# A nanobody against a mycobacterial sigma factor domain

Let's begin with a glutamine. It sat on a helix of our target, an RNA polymerase sigma factor 70 region 4 type 2 domain-containing protein from Mycobacteriaceae, and all three CDR loops of the starting nanobody reached it.

The target: MTTDDHARLSSASPTTPPGVAPNRARVATALAHLSTDHRALLRRAVYDGWSTTQIAADLQIAENTVKAQLHYALRTLQQTLRDMGTVL

The starting nanobody: QVQLQESGGGLVQAGGSLRLSCAASGSISGIIYMGWYRQAPGKQRELLASIYMFGGTEYADSVKDRFTISRDNAKNTVYLQINSLKPEDTAVYYCNSESLVLFYFLLAYWGQGTQVTVSS

The two are predicted to dock like this:
């Protein structure tokens, strides 16, 4: 797998609030906090571009269950990253 | 790259309402989160409301009875309806987005802010 160099945007505006400055190690750590199932689900939806309908059909579960699990995964990922930024 | 443009701020009397808008443009397909924050002079920035990629919303306790976040996917725009405004709601209101790119990076973007001034 080739690792791409991604140019980071400088948050140079003095009126722009500070944001999370992500890096690969921190994102990888936060993703590892998710269960294997939540991480795989999030990858399907966000990276692979599957709709919640497609995921529900593939897993043979209710679409509302897929949405609830994706919401939990996203909220958990975001909170983990914010906690890591706070410690640093 | 995502650009966020807030609008809808202004001067309003106490008890009034405003609808703030945040239009997102650019590389918007990776956005997993959008939120509204405010900052009054001399105070820390305060999270008000959040909306996640699949529709879930969350609110700060201080505003959950008066503020409503919503999204129009066709316009790539997130709204904050702010009702029953009080002078203490006077602040610059900021839109924020977070994108998960290549499943490797979480990138945060901020708008320039829109001023809300509530007179008594």
């Amino acid at each position: 797998m080739t690792t791409d160099d991604h140019a980071r945007l400088s948050s140079a505006s003095p009126t722009t609030p500070p944001g999370v400055a992500p890096n690969r190690a921190r994102v990888a750590t936060a993703l590892a906090h998710l269960s294997t199932d939540h991480r795989a689900l999030l990858r399907r939806a966000v990276y692979d571009g599957w709709s919640t309908t497609q995921i529900a059909a593939d897993l043979q579960i209710a679409e509302n269950t897929v949405k609830a699990q994706l919401h939990y995964a996203l909220r958990t990922l975001q909170q983990t990253l914010r906690d890591m930024g706070t410690v640093l | 790259q995502v650009q966020l443009q807030e609008s809808g701020g202004g001067l309003v009397q106490a008890g009034g309402s405003l609808r703030l808008s945040c239009a997102a443009s650019g590389s918007i397909s990776g956005i997993i989160y959008m939120g509204w924050y405010r900052q009054a002079p001399g105070k820390q920035r305060e999270l008000l409301a959040s909306i996640y990629m699949f529709g879930g919303t969350e609110y700060a306790d201080s505003v959950k009875d008066r503020f409503t976040i919503s999204r129009d996917n066709a316009k790539n725009t997130v709204y904050l309806q702010i009702n029953s405004l009080k002078p203490e709601d006077t602040a610059v209101y900021y839109c924020n987005s977070e994108s998960l790119v290549l499943f490797y990076f979480l990138l945060a973007y901020w708008g320039q802010g829109t001023q809300v001034t509530v007179s008594s």

That glutamine was the target's Gln78; numbering runs sequentially along each chain, without an antibody scheme. Every structure and outcome here was computed, not measured. Each trial altered the best binder so far, which I'll call the reference. Substituted residues always belong to the binder, and the partners they touch to the target.

## Trial 1: Phe54→Tyr, Glu98→Asp, Leu107→Met

Phe54, in CDR2, lay against Ala45, Thr52, Leu70 and Leu74. In CDR3, Glu98 bonded to Gln78 and Arg82, and Leu107 touched Pro22. The binder bearing these substitutions underperformed the reference in predicted binding. The pose shifted: Tyr54 left Leu74 and hydrogen-bonded to Trp50's backbone, Asp98 kept both partners, and Met107 reached Leu88. A hydroxyl may suit that largely greasy patch poorly, but we can't separate the substitutions.

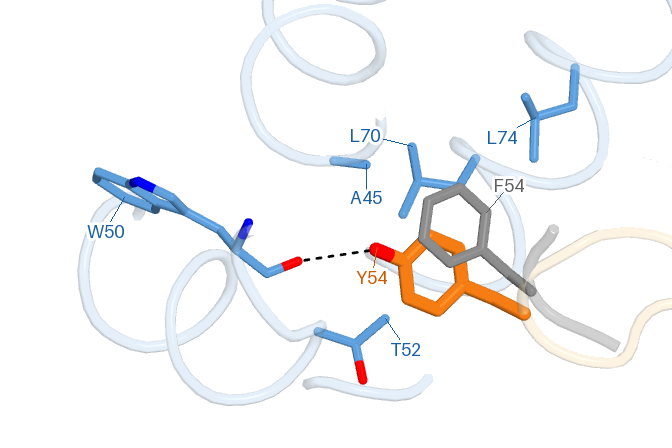
Phe54→Tyr near the target's Trp50, Leu70 and Leu74, with the old side chain gray, the new orange and target residues blue. Each close-up shows one of several predicted models, with close polar atoms joined by dashes; the text goes by what most predictions agree on, which may be fewer bonds.

## Trial 2: Leu106→Tyr

Leu106, in CDR3, only grazed Val20, Pro22, Val27 and Leu81. The variant's predicted grip was tighter than before, and it became the reference. In a shifted pose, Tyr106 rested on Leu81 and its backbone hydrogen-bonded to Asn23. A broad ring probably seated the loop better.

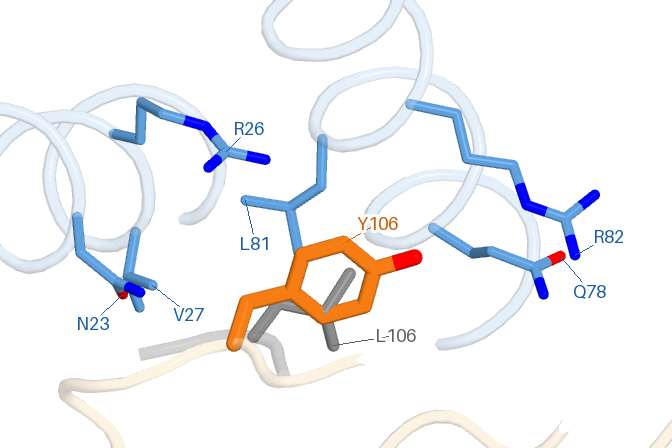
Leu106→Tyr near the target's Asn23 and Leu81, with the old binder laid onto the new pose.

## Trial 3: Ala108→Ser

Ala108, also in CDR3, had no lasting partner. When we introduced serine, we saw steady predicted binding, and the reference stayed. Serine found no partner either, so its hydroxyl presumably had little to offer.

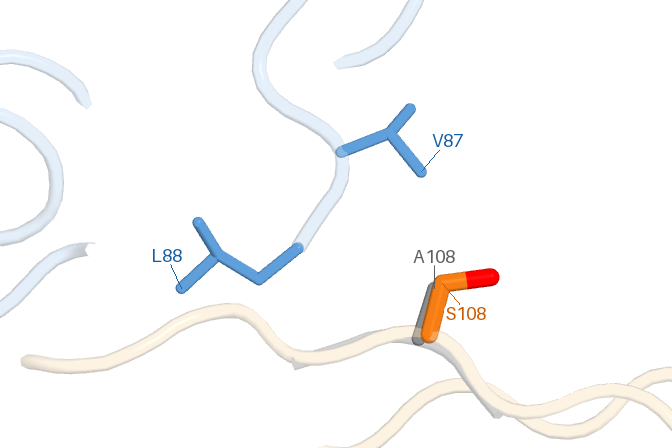
Ala108→Ser with the target's Val87 and Leu88.

## Trial 4: Tyr33→Trp, Leu102→Met, Tyr104→Leu

Tyr33, in CDR1, leaned on Gln78. In CDR3, Leu102 brushed Tyr47, and Tyr104 skimmed Asn23, Arg24 and Val27. Together, the substitutions had no appreciable effect on predicted binding and were dropped. Each newcomer made much the same contacts as its predecessor, which may be why.

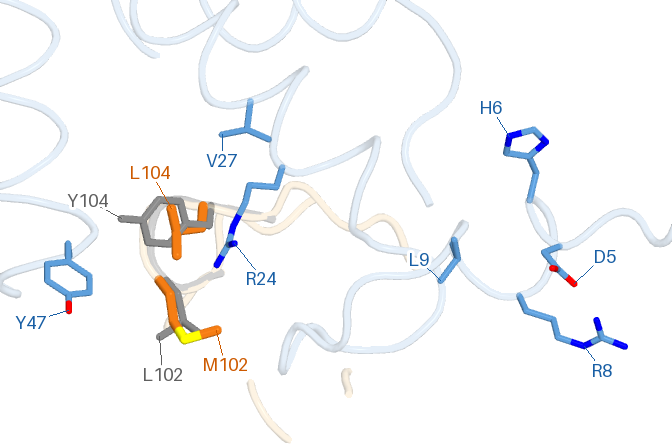
Tyr104→Leu and Leu102→Met near the target's Arg24, Val27 and Tyr47.

## Trial 5: Tyr106→Phe

Tyr106 held Leu81 and, through its backbone, Asn23. In predicted binding, phenylalanine was neither a gain nor a loss, so tyrosine stayed. Both contacts survived a shift in pose, suggesting that the hydroxyl was dispensable.

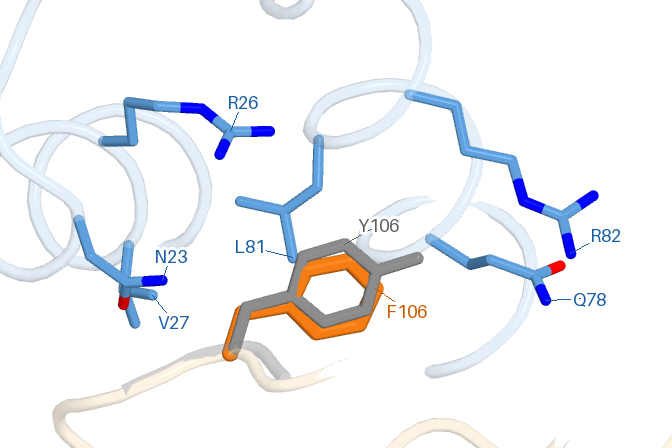
Tyr106→Phe near the target's Asn23 and Leu81.

## Trial 6: Ile32→Leu, Tyr33→Leu, Leu102→Met

Ile32, in CDR1, touched Leu74, Tyr33 lay on Gln78, and Leu102 grazed Tyr47. This binder fell far below the reference in predicted binding. Leu32 added Val46 and Met102 changed little, but Leu33 scarcely reached Gln78. The pose moved, and the binder's Tyr52 and Glu98 lost their hydrogen bonds to that glutamine. I suspect this disruption was costly, though no single substitution can be blamed.

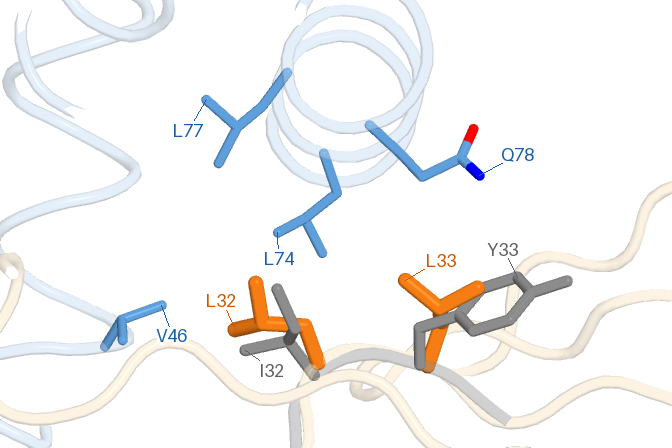
Ile32→Leu and Tyr33→Leu near the target's Val46, Leu74 and Gln78, with the old binder laid onto the new pose.

## Trial 7: Tyr104→Glu

Tyr104 lay loosely by Asn23, Arg24 and Val27. The variant's modelled grip was tighter, making it the new reference. Glu104 formed a salt bridge with Arg24, while the binder's Ile32 and Leu100 regained Val46. Pairing opposite charges may have helped, but with other contacts changing too, it needn't be the explanation.

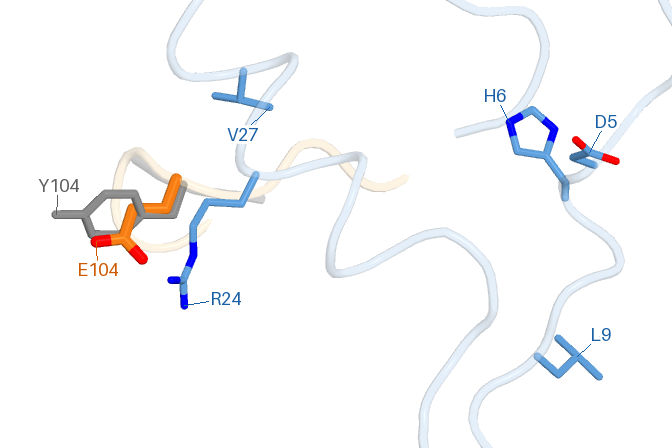
Tyr104→Glu near the target's Arg24 and Val27.

## Trial 8: Gly56→Phe, Glu104→Arg, Tyr106→Val

Gly56, in CDR2, hardly met His71; Glu104 paired with Arg24; Tyr106 engaged Asn23 and Leu81. With these substitutions we saw much looser predicted binding, and kept the reference. In a shifted pose, Phe56 lay against Lys67 and His71, and Val106 kept its predecessor's partners and added Val27. Arg104, however, put a positive charge beside Arg24. Repulsion is plausible, but so is the loss of the ring at 106 or new bulk at 56.

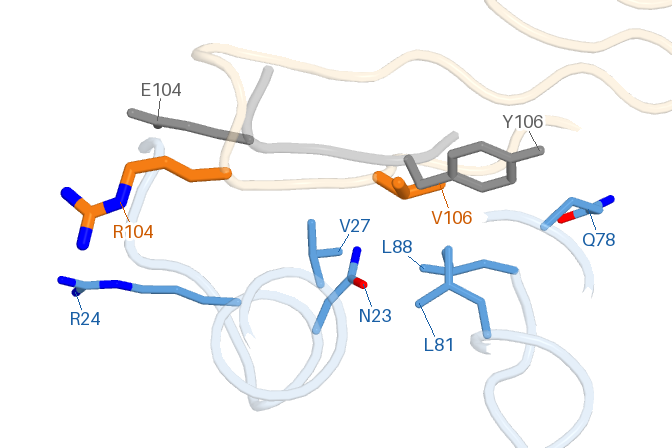
Tyr106→Val and Glu104→Arg near the target's Asn23, Arg24 and Leu81.

## Trial 9: Ala108→Ser

By now, Ala108 brushed Leu88. Introduced into this binder, serine left predicted binding essentially unchanged and wasn't kept. The pose moved, but Ser108 had no consistent partner, again suggesting a peripheral position.

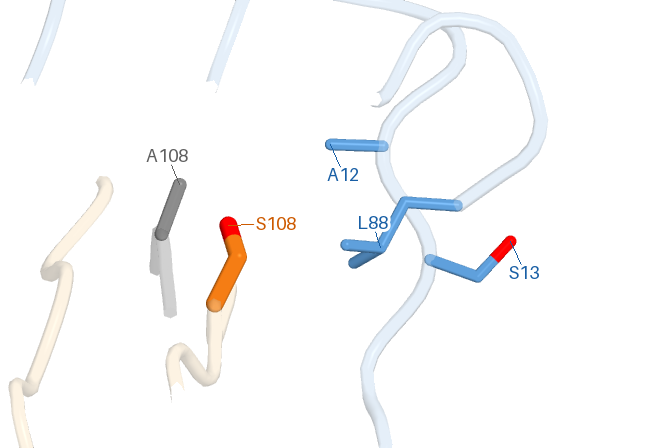
Ala108→Ser with the target's Ala12, Ser13 and Leu88.

## Trial 10: Glu98→Gln

Glu98 hydrogen-bonded to Gln78 and formed a salt bridge with Arg82. In predicted binding, glutamine was level with the reference, which stayed. As the pose shifted, Gln98 lost the salt bridge, kept the hydrogen bond and picked up Leu88. Apparently the charge wasn't essential.

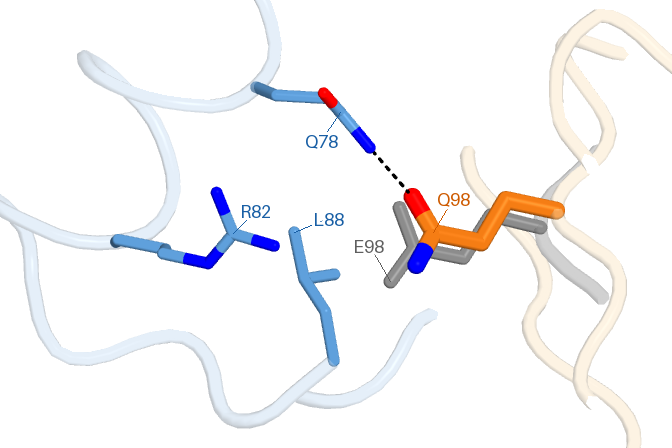
Glu98→Gln near the target's Gln78, Arg82 and Leu88.

## Trial 11: Met53→Lys, Glu98→Gln, Leu107→Phe

Met53, in CDR2, skimmed Ala45, Val46 and Leu74; Glu98 held Gln78 and Arg82; Leu107 grazed Asn23. The binder bearing all three substitutions outperformed the reference in predicted binding and replaced it. Lys53 settled on Val46, presumably through its hydrocarbon stem, Gln98 engaged Gln78 and Leu88, and Phe107 remained marginal. Since Glu98→Gln alone made no difference, the gain probably involved the others, but the contacts don't tell us which.

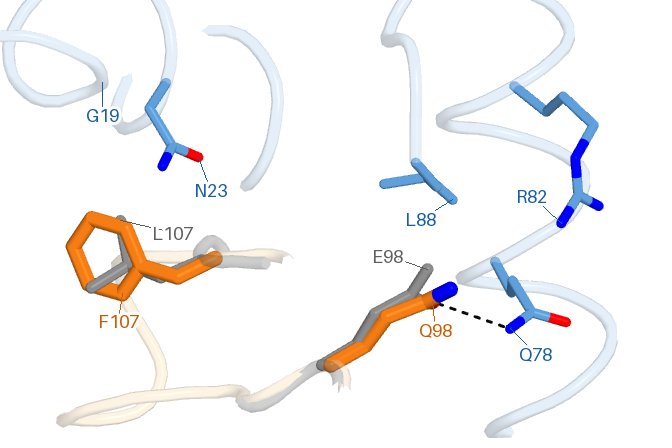
Glu98→Gln and Leu107→Phe near the target's Asn23, Gln78 and Leu88.

## Trial 12: Tyr52→Met

Tyr52, in CDR2, lay along His71, Leu74, Arg75 and Gln78, hydrogen-bonding to the last. The variant's predicted grip was looser, so tyrosine stayed. Met52 kept the other partners but lost Gln78, and the binder's Phe54 came off Leu74. The tyrosine likely supplied both a polar anchor and a rigid face that supported the loop.

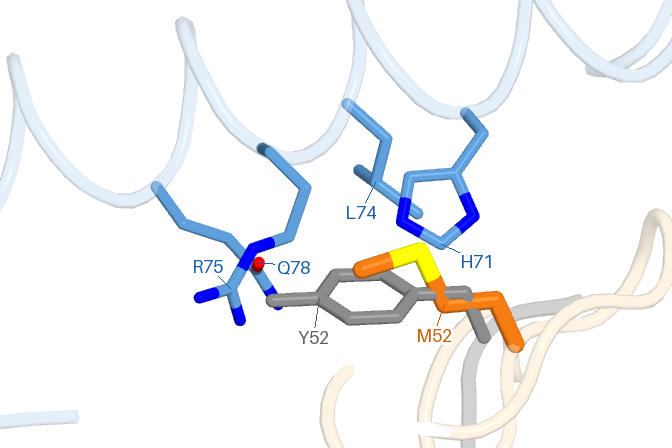
Tyr52→Met near the target's His71, Leu74, Arg75 and Gln78.

## Trial 13: Glu104→Ile

Glu104 made the salt bridge to Arg24. When we introduced isoleucine, predicted binding held steady, and the reference remained. Ile104 packed against Arg24 instead. Arginine has a hydrocarbon stem as well as a charged tip, so packing may have stood in for the salt bridge.

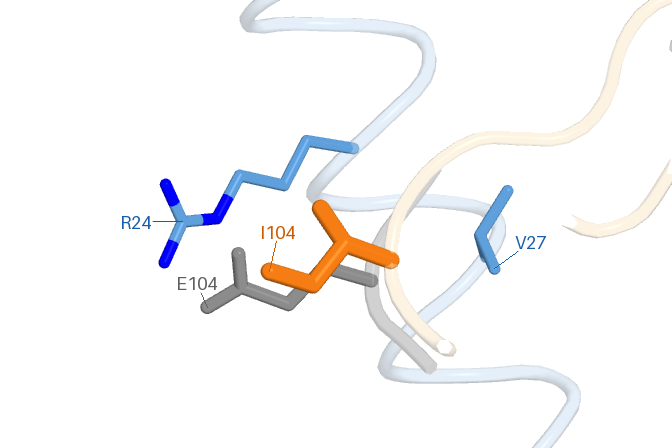
Glu104→Ile near the target's Arg24 and Val27.

## Trial 14: Phe54→Tyr, Asn96→Tyr, Gln98→Thr

Phe54 touched Ala45, Val46, Thr52, Leu70 and Leu74. In CDR3, Asn96 grazed Leu88, while Gln98 engaged Gln78 and Leu88. These substitutions impaired predicted binding and were discarded. The pose shifted: Tyr54 lost Ala45 and Val46, Tyr96 only brushed Gln78, and Thr98 kept its hydrogen bond but lost Leu88. The binder's Tyr52 also lost its bond to Gln78. Tyrosine at 54 had now accompanied two setbacks, though never alone.

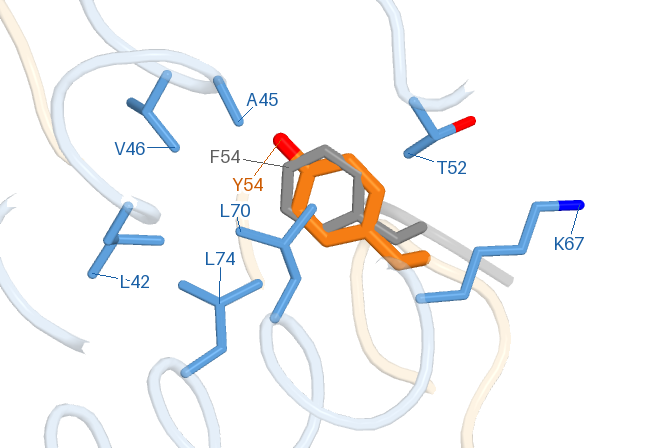
Phe54→Tyr near the target's Ala45, Val46, Thr52, Leu70 and Leu74.

## Trial 15: Leu100→Met

Leu100, in CDR3, lightly touched Val27, Val46 and Leu77. In predicted binding, methionine was neither an advance nor a step backward, so leucine stayed. Met100 reached Leu31, Val46 and Leu77, but the binder's Lys53 and Phe103 lost Val46, perhaps cancelling the benefit.

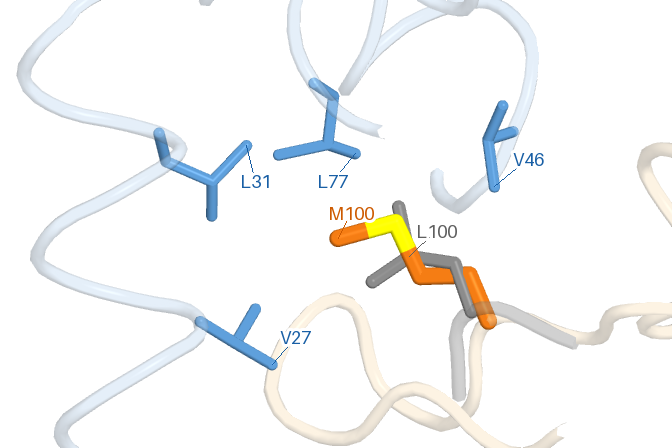
Leu100→Met among the target's Val27, Leu31, Val46 and Leu77.

## Trial 16: Lys53→Arg, Leu102→Arg, Phe105→Ser

Lys53 rested on Val46; in CDR3, Leu102 lay on Tyr47 and Phe105 on Arg24. The binder bearing these substitutions underperformed the reference in predicted binding and was set aside. Each contact faded: Arg53 only grazed Val46 and its neighbours, Arg102 brushed Tyr47, and Ser105 skimmed Val27. Lost packing probably contributed, though we can't apportion it.

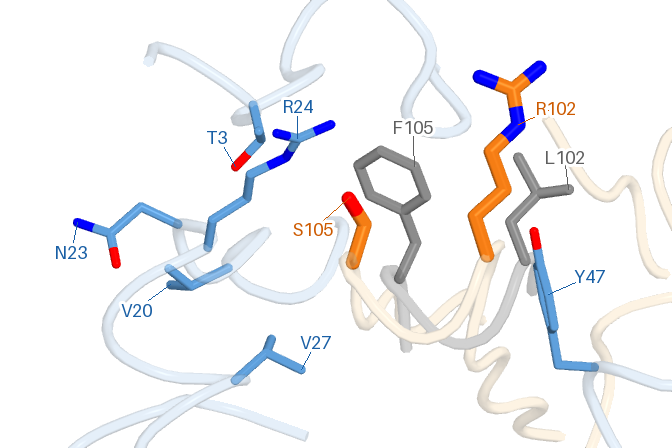
Phe105→Ser and Leu102→Arg near the target's Arg24, Val27 and Tyr47.

## What this target wants

The best design came from trial 11. It carried Met53→Lys, Glu98→Gln, Tyr104→Glu, Leu106→Tyr and Leu107→Phe, and was predicted to bind far better than the start, with a confidently modelled interface.

Its sequence: QVQLQESGGGLVQAGGSLRLSCAASGSISGIIYMGWYRQAPGKQRELLASIYKFGGTEYADSVKDRFTISRDNAKNTVYLQINSLKPEDTAVYYCNSQSLVLFEFYFAYWGQGTQVTVSS

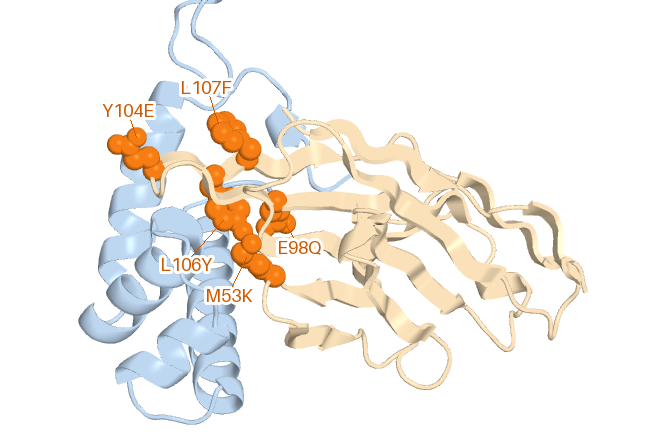
The final complex, with the target pale blue, the binder pale orange and side chains differing from the start as orange spheres.

So what did the predictions favor? First, close company for the target's Gln78: tyrosine at binder position 52, a hydrogen-bonding side chain at 98, and probably an aromatic at 33. Second, rings on nonpolar surfaces: tyrosine or phenylalanine at 106 against Leu81, and probably phenylalanine at 54 against Leu70 and Leu74. Beside the target's Arg24, glutamate and isoleucine served equally well at 104.

The binder's Phe103, nestled among the target's Leu31, Leu42 and Tyr47, and its Glu58, paired with Arg75, also carried the interface, but neither was varied. Positions 100 and 108 tolerated conservative changes.

The predictions argued against replacing Tyr52 with methionine. More tentatively, since these substitutions came in groups, they disfavored a hydroxyl on the ring at 54, a positive charge facing Arg24, and trading the packing at 102 and 105 for polar side chains.